Biochemist: The target is a GIY-YIG nuclease family protein from Vibrio.

Target sequence: MIEVFKISKLSEARAIKCLPYDEYTYPYPIRLTCILQCTTNPNLIKVGRSYDLYERVKTINRQTQKWANLSFELKYVIRSNPVLENAFKLELRNNKHPLNSKIDGSEELYDISGYAWKRLSTLVRKVVSIQQHT

Starting minibinder: EVTVTIRVYPSDTAEDIIEKIMDAGVELFNRSGSGDAARRLVFENLSLLLRSGLISYEEFKEVLEEFEDVAETMEAHQ

The predicted pose of the binder on its target:
Amino acid sequence: MIEVFKISKLSEARAIKCLPYDEYTYPYPIRLTCILQCTTNPNLIKVGRSYDLYERVKTINRQTQKWANLSFELKYVIRSNPVLENAFKLELRNNKHPLNSKIDGSEELYDISGYAWKRLSTLVRKVVSIQQHT
Amino acid sequence: EVTVTIRVYPSDTAEDIIEKIMDAGVELFNRSGSGDAARRLVFENLSLLLRSGLISYEEFKEVLEEFEDVAETMEAHQ
């Protein structure tokens, strides 16, 4: 089951617990997927995974402030099965930001300005719907 | 018969209502299996926002295009 949490402030992430995928076949907690959006450029997003999203977001922002003077806000947390971890990367494979993987802390950085739509929620709706039907 | 409820509060912005309308369209698709029903629900509710002056015609078209992309994705993976 895929659960999507829309986040209005970072403290809300502390209430969202990792869960095991299947108590019989994979009884260990699965990392939560997160979608972050740049505070000054809504087309610039990061996709990440962590067992501790509160600390992960803080770490991301320390890095992006240091090398790019950018800040990101947590917008979505997604509790999922392991297959979803790749679904966002697959959907966004042609939208990697030029800095992606070139500078420390630039991993999983994407530019969604090339999509026909502007709403981050539309990306989430599309990717989640694919995973619910596969 | 499948029904989906959209609850709108005085504190909702036009964008909040748009998001609720699109979520309702996805829910209707998931429960009914009908992309046509989902599109109709979204169209009718966005039209209400347009007639009431809460969104512009340009935004109305934009949101319909965004939902069409979602609906096509859902149908492609049925």

All structures and outcomes here are computed, with predicted complexes scored at the interface, rather than measured.

In the first trial, what comes of mutating the binder's Met22 to Ser and Thr73 to Tyr?

Structural biologist: The variant is far inferior to the start by the score. Met22 originally rests against the target's Arg125, and Thr73 against its Lys126 and Ile130. Lost packing or crowding by tyrosine could be responsible, but the variant cannot be placed reliably on the target.

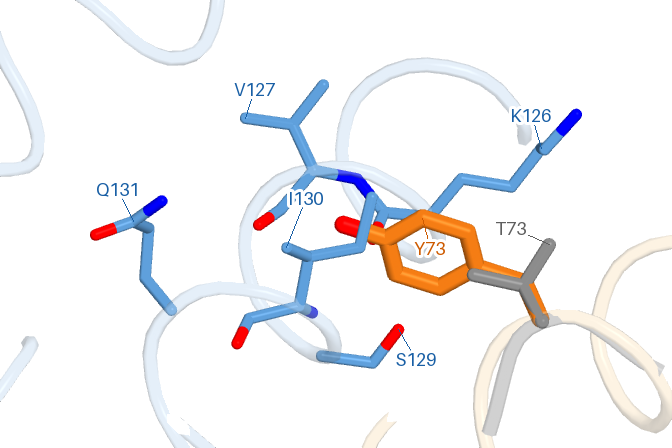
Thr73 to Tyr, overlaid on the earlier pose, with the old side chain gray, the new one orange and target residues, including Lys126 and Ile130, blue. These views use one predicted model apiece and draw its polar contacts as dashes; the description keeps to bonds found in a majority of the models.

Biochemist: What about Ile18 to Gln with Val70 to Gln?

Structural biologist: By the score, that pair is inferior. Gln18 hydrogen-bonds to target Arg119, and Gln70 to target Ser129 and the Arg125 backbone. However, the binder's Glu15, Glu59 and Glu62 lose their salt bridges to Arg119, which may outweigh both these bonds and a new bridge from its Glu19.

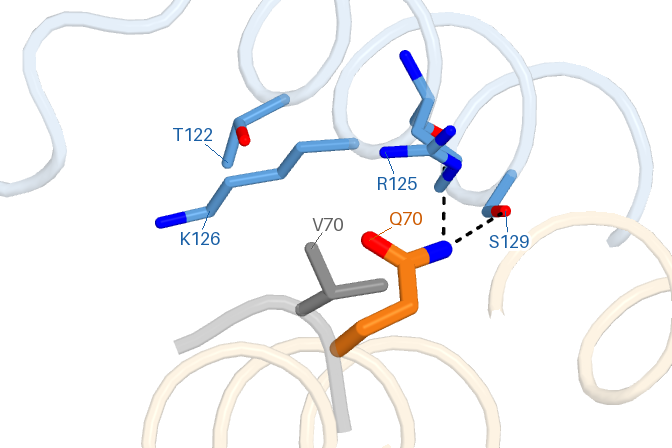
Val70 to Gln beside target Arg125 and Ser129.

Biochemist: And Glu19 to Ile with Glu59 to Ile?

Structural biologist: Far inferior, with no dependable pose. In the start, Glu19 bonds to target Ser121 and Arg125, while Glu59 pairs with target Arg119. Isoleucine's side chain offers neither charge nor hydrogen bonds, so it probably suits this basic patch poorly.

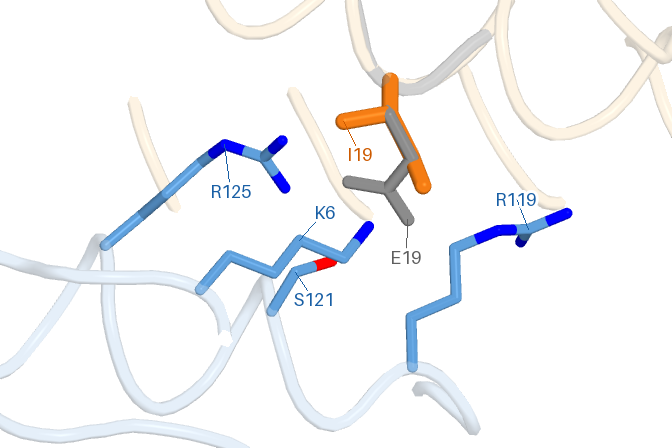
Glu19 to Ile, overlaid on the earlier pose near target Ser121 and Arg125.

Biochemist: How do Glu19 to Asp and Asp69 to Glu fare?

Structural biologist: They score as inferior. Asp19 keeps target Arg125 and reaches target Lys6, but drops the hydrogen bond to Ser121. Glu69 still pairs with target Lys126 but no longer hydrogen-bonds to target Trp117. Charge is conserved, so side-chain length seems to matter.

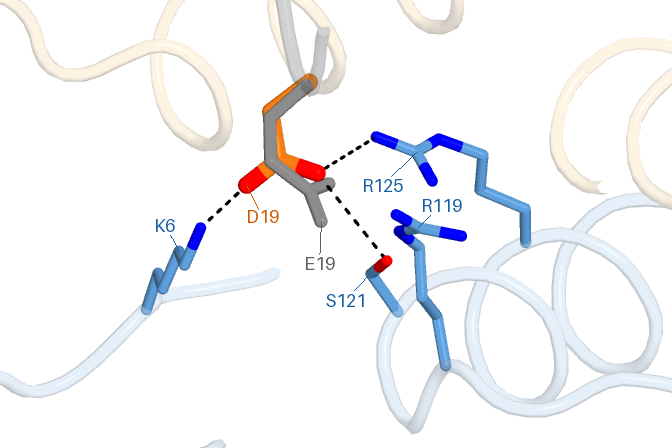
Glu19 to Asp among target Lys6, Ser121 and Arg125.

Biochemist: What happens with Tyr57 to Glu and Glu59 to Lys?

Structural biologist: The score is about level, and the start remains the running best. Position 57 has no lasting target contact either way. Lys59 replaces a salt bridge with a like charge near target Arg119, but the binder's Glu19 now pairs with that arginine, perhaps compensating.

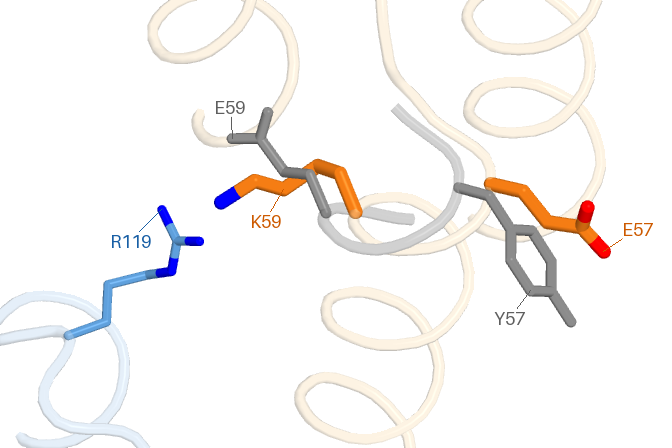
Glu59 to Lys and Tyr57 to Glu, with target Arg119.

Biochemist: Next, Glu19 to Trp and Asp23 to Glu?

Structural biologist: This trial is far inferior by the score. Both original residues, on the first helix, form salt bridges with target Arg125. A bulky, neutral ring may disrupt that arrangement, though the predicted placement is too uncertain to tell.

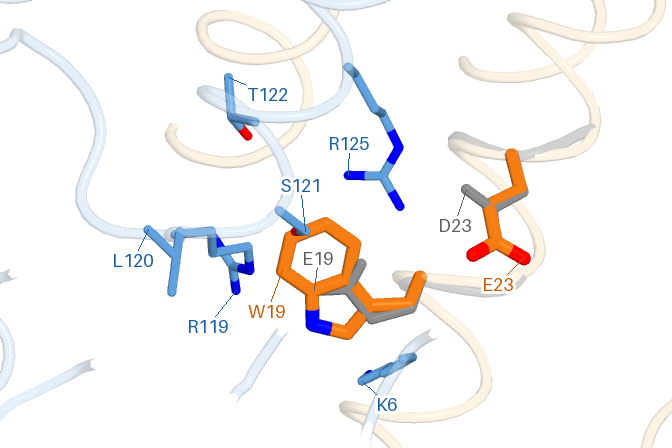
Glu19 to Trp and Asp23 to Glu, overlaid on the earlier pose near target Ser121 and Arg125.

Biochemist: What do Glu15 to Gln and Glu66 to Tyr do?

Structural biologist: They make the design far inferior, without a trustworthy pose. Both glutamates pair with target Arg119, and Glu66 also lies against target Trp117 and hydrogen-bonds to Thr122. Removing both charges plausibly undermines that attachment.

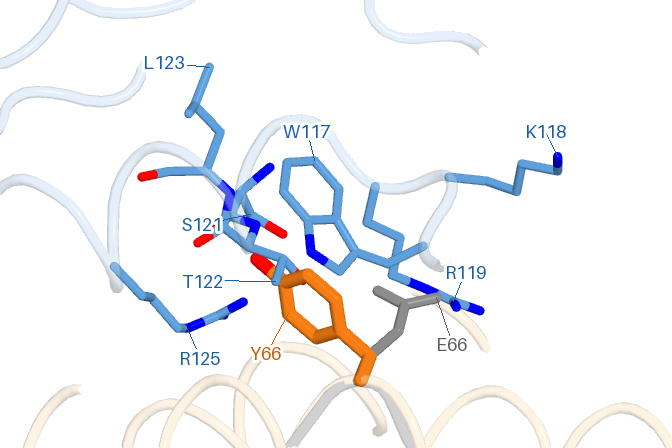
Glu66 to Tyr, overlaid on the earlier pose near target Trp117, Arg119 and Thr122.

Biochemist: And Asn30 to His with Met74 to Gln?

Structural biologist: Inferior by the score. Before and after, these positions only graze the target around Ser129, Gln132 and His133. The binder's Glu62 loses its bridge to target Arg119, but the local contacts don't explain the result.

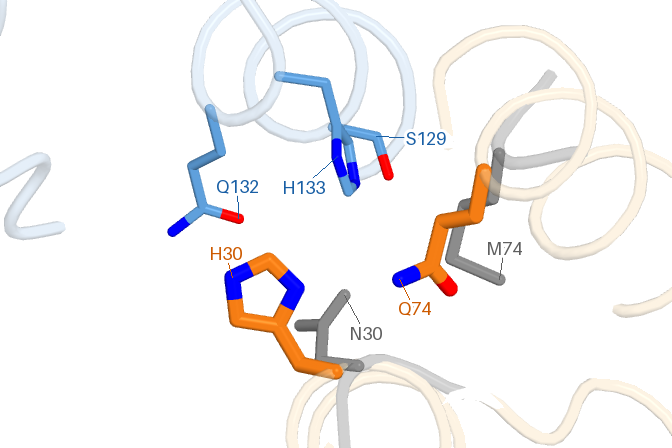
Asn30 to His and Met74 to Gln near target Ser129, Gln132 and His133.

Biochemist: How about Asp23 to Glu and Asp69 to Ala?

Structural biologist: The result is far inferior, and no pose is convincing. Alanine cannot supply Asp69's hydrogen bond to target Trp117 or its bridge to target Lys126. The longer Glu23 might also fit target Arg125 less well, so the blame cannot be divided.

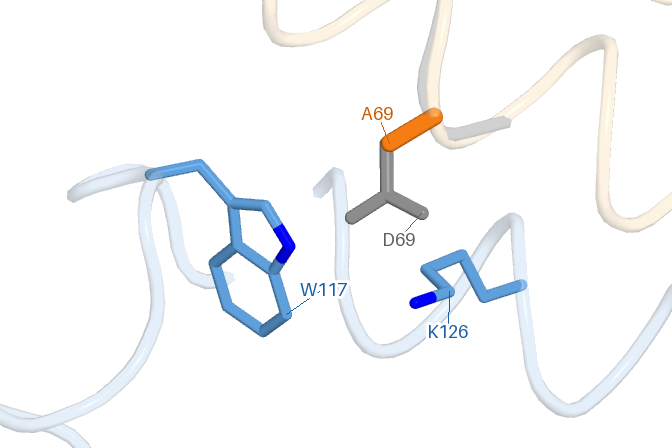
Asp69 to Ala, overlaid on the earlier pose beside target Trp117 and Lys126.

Biochemist: What follows from Ile18 to Glu and Phe29 to His?

Structural biologist: An inferior score. Binder Glu18 and Glu19 gain bridges to target Arg119 while Glu15, Glu59 and Glu62 lose theirs, suggesting that the added acid competes for an arginine that already has partners. His29 also loses phenylalanine's faint contact with target His133.

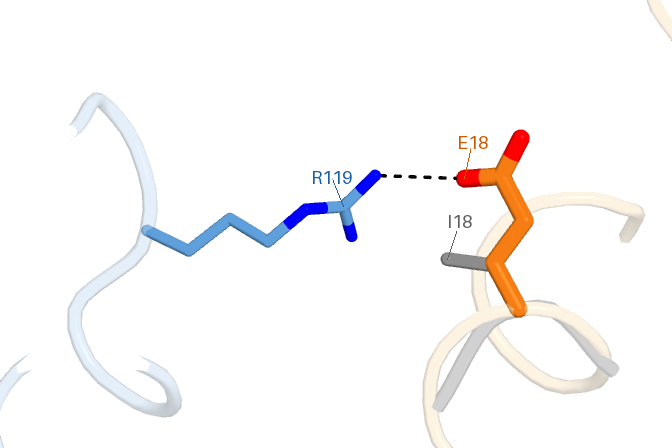
Ile18 to Glu beside target Arg119.

Biochemist: And Glu59 to Lys together with Val70 to Leu?

Structural biologist: That combination is inferior. Lys59 again sits near the like-charged target Arg119. Leu70 extends its packing from target Arg125 to Lys126, but binder Met22 and Asp69 stop packing against those residues, respectively. Since Lys59 is tolerated in another pairing, crowding by leucine is a reasonable suspicion.

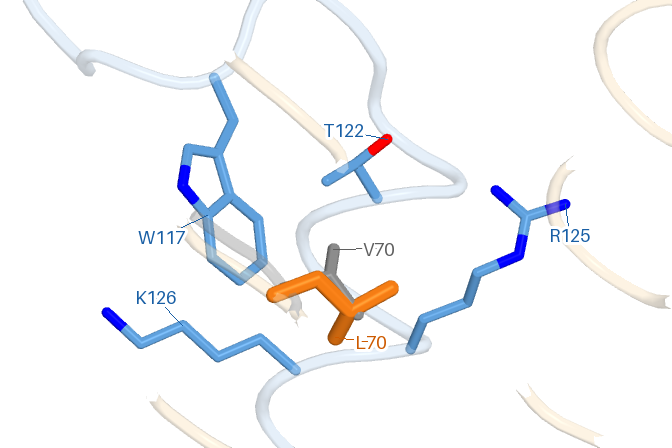
Val70 to Leu near target Arg125 and Lys126.

Biochemist: What about Glu62 to Gln and Asp69 to Trp?

Structural biologist: This variant is superior by the score and becomes the running best. Trp69 gives up aspartate's polar bonds but spreads across the target's Glu91, Tyr115, Trp117, Thr122 and Lys126. Gln62 trades the bridge to target Arg119 for a hydrogen bond to the target's Ala116 backbone and contact with Lys118. Binder Glu66 also gains a bond to the Lys118 backbone. A broad ring plausibly suits this partly aromatic surface, though either mutation may contribute.

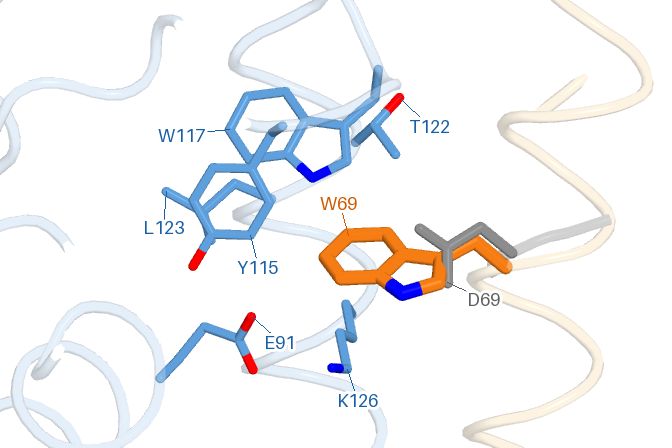
Asp69 to Trp among target Glu91, Tyr115, Trp117 and Lys126.

Biochemist: From there, Trp69 to Asp and Val70 to Leu?

Structural biologist: Inferior to the new running best. Asp69 recovers the bridge to target Lys126, and Leu70 adds packing against that lysine, but these apparently cannot replace tryptophan's wide contact.

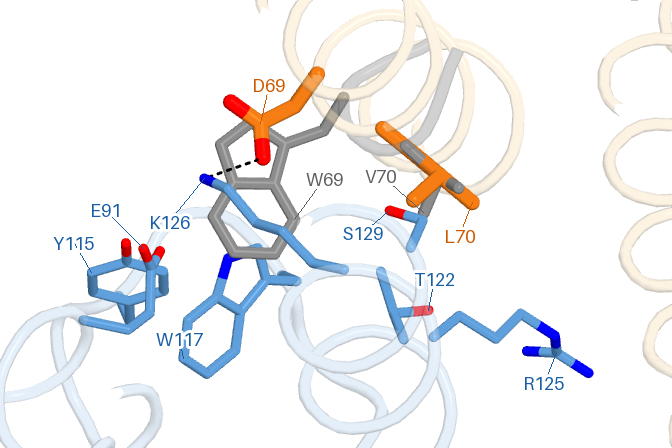
Trp69 to Asp and Val70 to Leu near target Trp117, Arg125 and Lys126.

Biochemist: How do Met22 to Phe and Trp69 to Glu compare?

Structural biologist: By the score they are far inferior, and the binder's placement is unresolved. Glutamate removes the ring lying against target Tyr115 and Trp117, while rigid phenylalanine may fit target Arg125 less easily than flexible methionine.

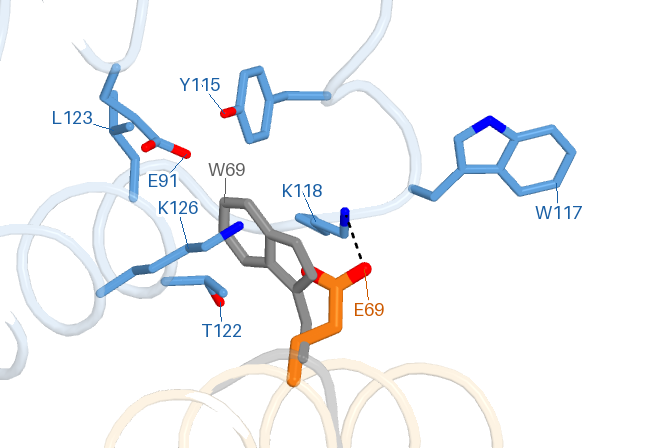
Trp69 to Glu with target Tyr115, Trp117 and Lys126.

Biochemist: And Ile18 to Pro with Glu19 to Arg?

Structural biologist: Also far inferior, with no reliable complex to inspect. Ile18 only brushes target Arg119, but proline could distort the first helix. Arg19 would put a positive charge where glutamate pairs with target Arg125.

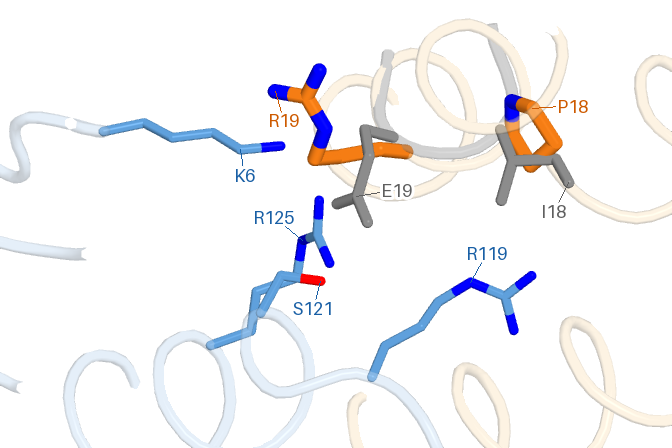
Glu19 to Arg and Ile18 to Pro, overlaid on the earlier pose near target Arg119 and Arg125.

Biochemist: What comes of Phe29 to Trp and Met74 to Phe?

Structural biologist: The design is superior by the score, so both mutations carry forward. Trp29 rests against target His133, which Phe29 does not steadily reach, whereas Phe74 loses methionine's contact with target Ser129. The binder also engages target Lys126 further, through a backbone hydrogen bond involving Trp69, packing from Val70 and a salt bridge from Glu72. The larger ring at 29 and this closer fit may both help, but neither mutation is tested alone.

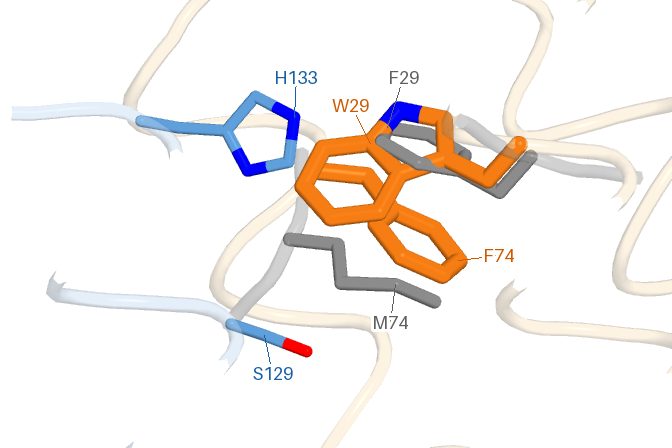
Met74 to Phe and Phe29 to Trp near target Ser129 and His133.

Biochemist: Next, Gln62 to Arg and His77 to Tyr?

Structural biologist: Against the updated running best, that is far inferior. Arg62 loses the bond to the target's Ala116 backbone and scarcely meets Lys118, perhaps through charge repulsion. Tyr77 keeps target His133 but exchanges Thr134 for Ile130. Binder Glu66, Trp69 and Val70 also shed contacts, suggesting a disturbance along the third helix.

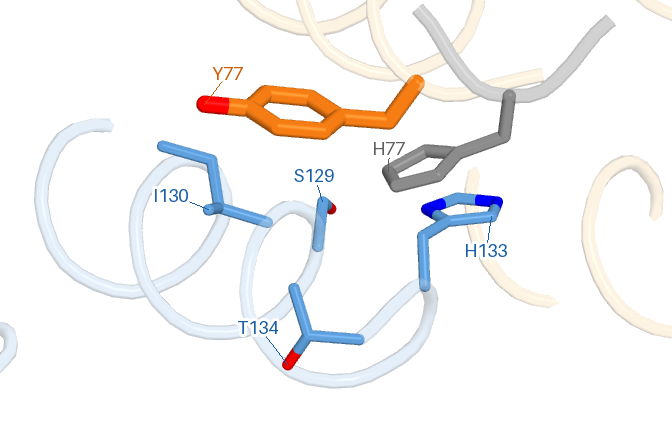
His77 to Tyr beside target Ile130, His133 and Thr134.

Biochemist: What about Glu19 to Trp with Val70 to Ile?

Structural biologist: It scores as far inferior and yields no credible pose. Tryptophan cannot reproduce Glu19's bonding to target Ser121 and Arg125, a likely cost. Isoleucine also adds bulk where Val70 meets target Arg125 and Lys126.

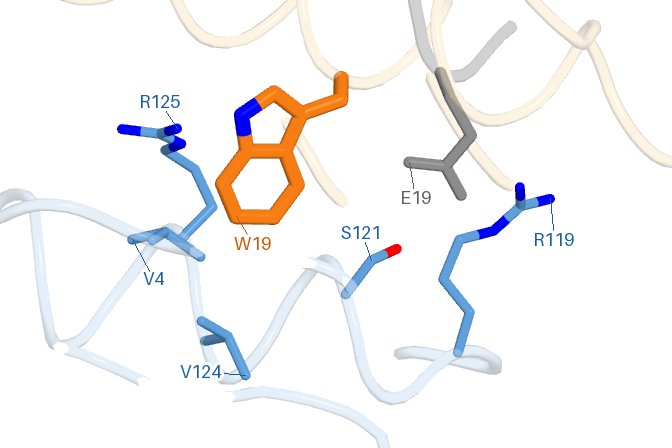
Glu19 to Trp near target Ser121 and Arg125.

Biochemist: And Trp29 to Ser with Glu66 to Gln?

Structural biologist: This pair is far inferior by the score. Ser29 loses contact with target His133. Gln66 still hydrogen-bonds to target Arg119 and Thr122 but cannot form a salt bridge. Binder Gln62 also lets go of target Ala116 and Lys118, and Trp69 of target Trp117. The missing ring and missing charge could each matter.

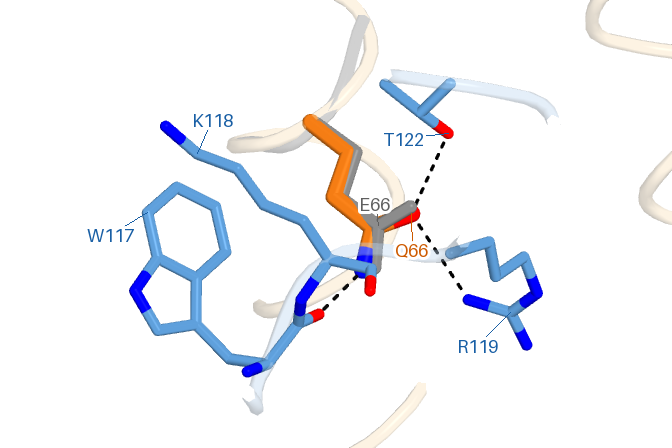
Glu66 to Gln among target Trp117, Lys118, Arg119 and Thr122.

Biochemist: Which design is best overall?

Structural biologist: The one carrying Phe29 to Trp, Glu62 to Gln, Asp69 to Trp and Met74 to Phe. It is far superior to the start by the score, and its interface is predicted with confidence.

Final sequence: EVTVTIRVYPSDTAEDIIEKIMDAGVELWNRSGSGDAARRLVFENLSLLLRSGLISYEEFKQVLEEFEWVAETFEAHQ

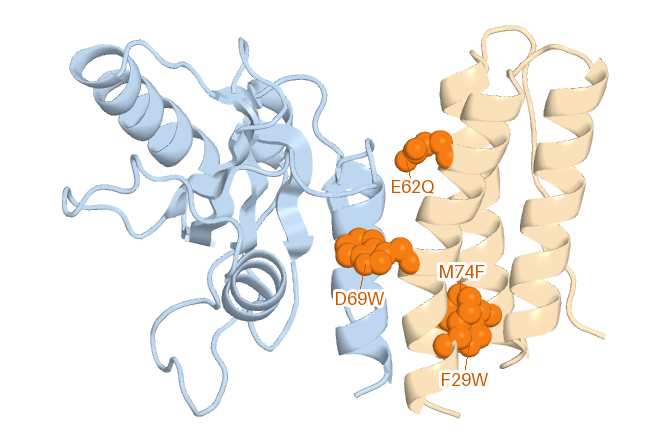
The whole final complex, with the target pale blue, the binder pale orange and side chains that differ from the start as orange spheres.

Biochemist: So what does this target want from a binder?

Structural biologist: The predictions favor acids facing its arginines, flanked by broad packing, though paired mutations make each position's role an inference. Binder Glu19 and Asp23 meet target Arg125, while Glu15, Glu59 and Glu66 meet target Arg119. Every trial replacing Glu19 or Glu66 is inferior, whereas Glu59 looks more dispensable.

They also favor tryptophan at binder position 69, against target Tyr115 and Trp117, and at 29, against target His133, with a neutral hydrogen-bonding glutamine at 62. Binder Met22, Val70, Thr73 and His77 supply packing along the target from Arg125 to Thr134. Phe74 is retained without an evident contact role.

The changes to avoid, by these predictions, are hydrophobic or positive residues at 19, loss of charge at 66, arginine at 62, polar residues or proline at 18, extra bulk at 70, and removal of either tryptophan.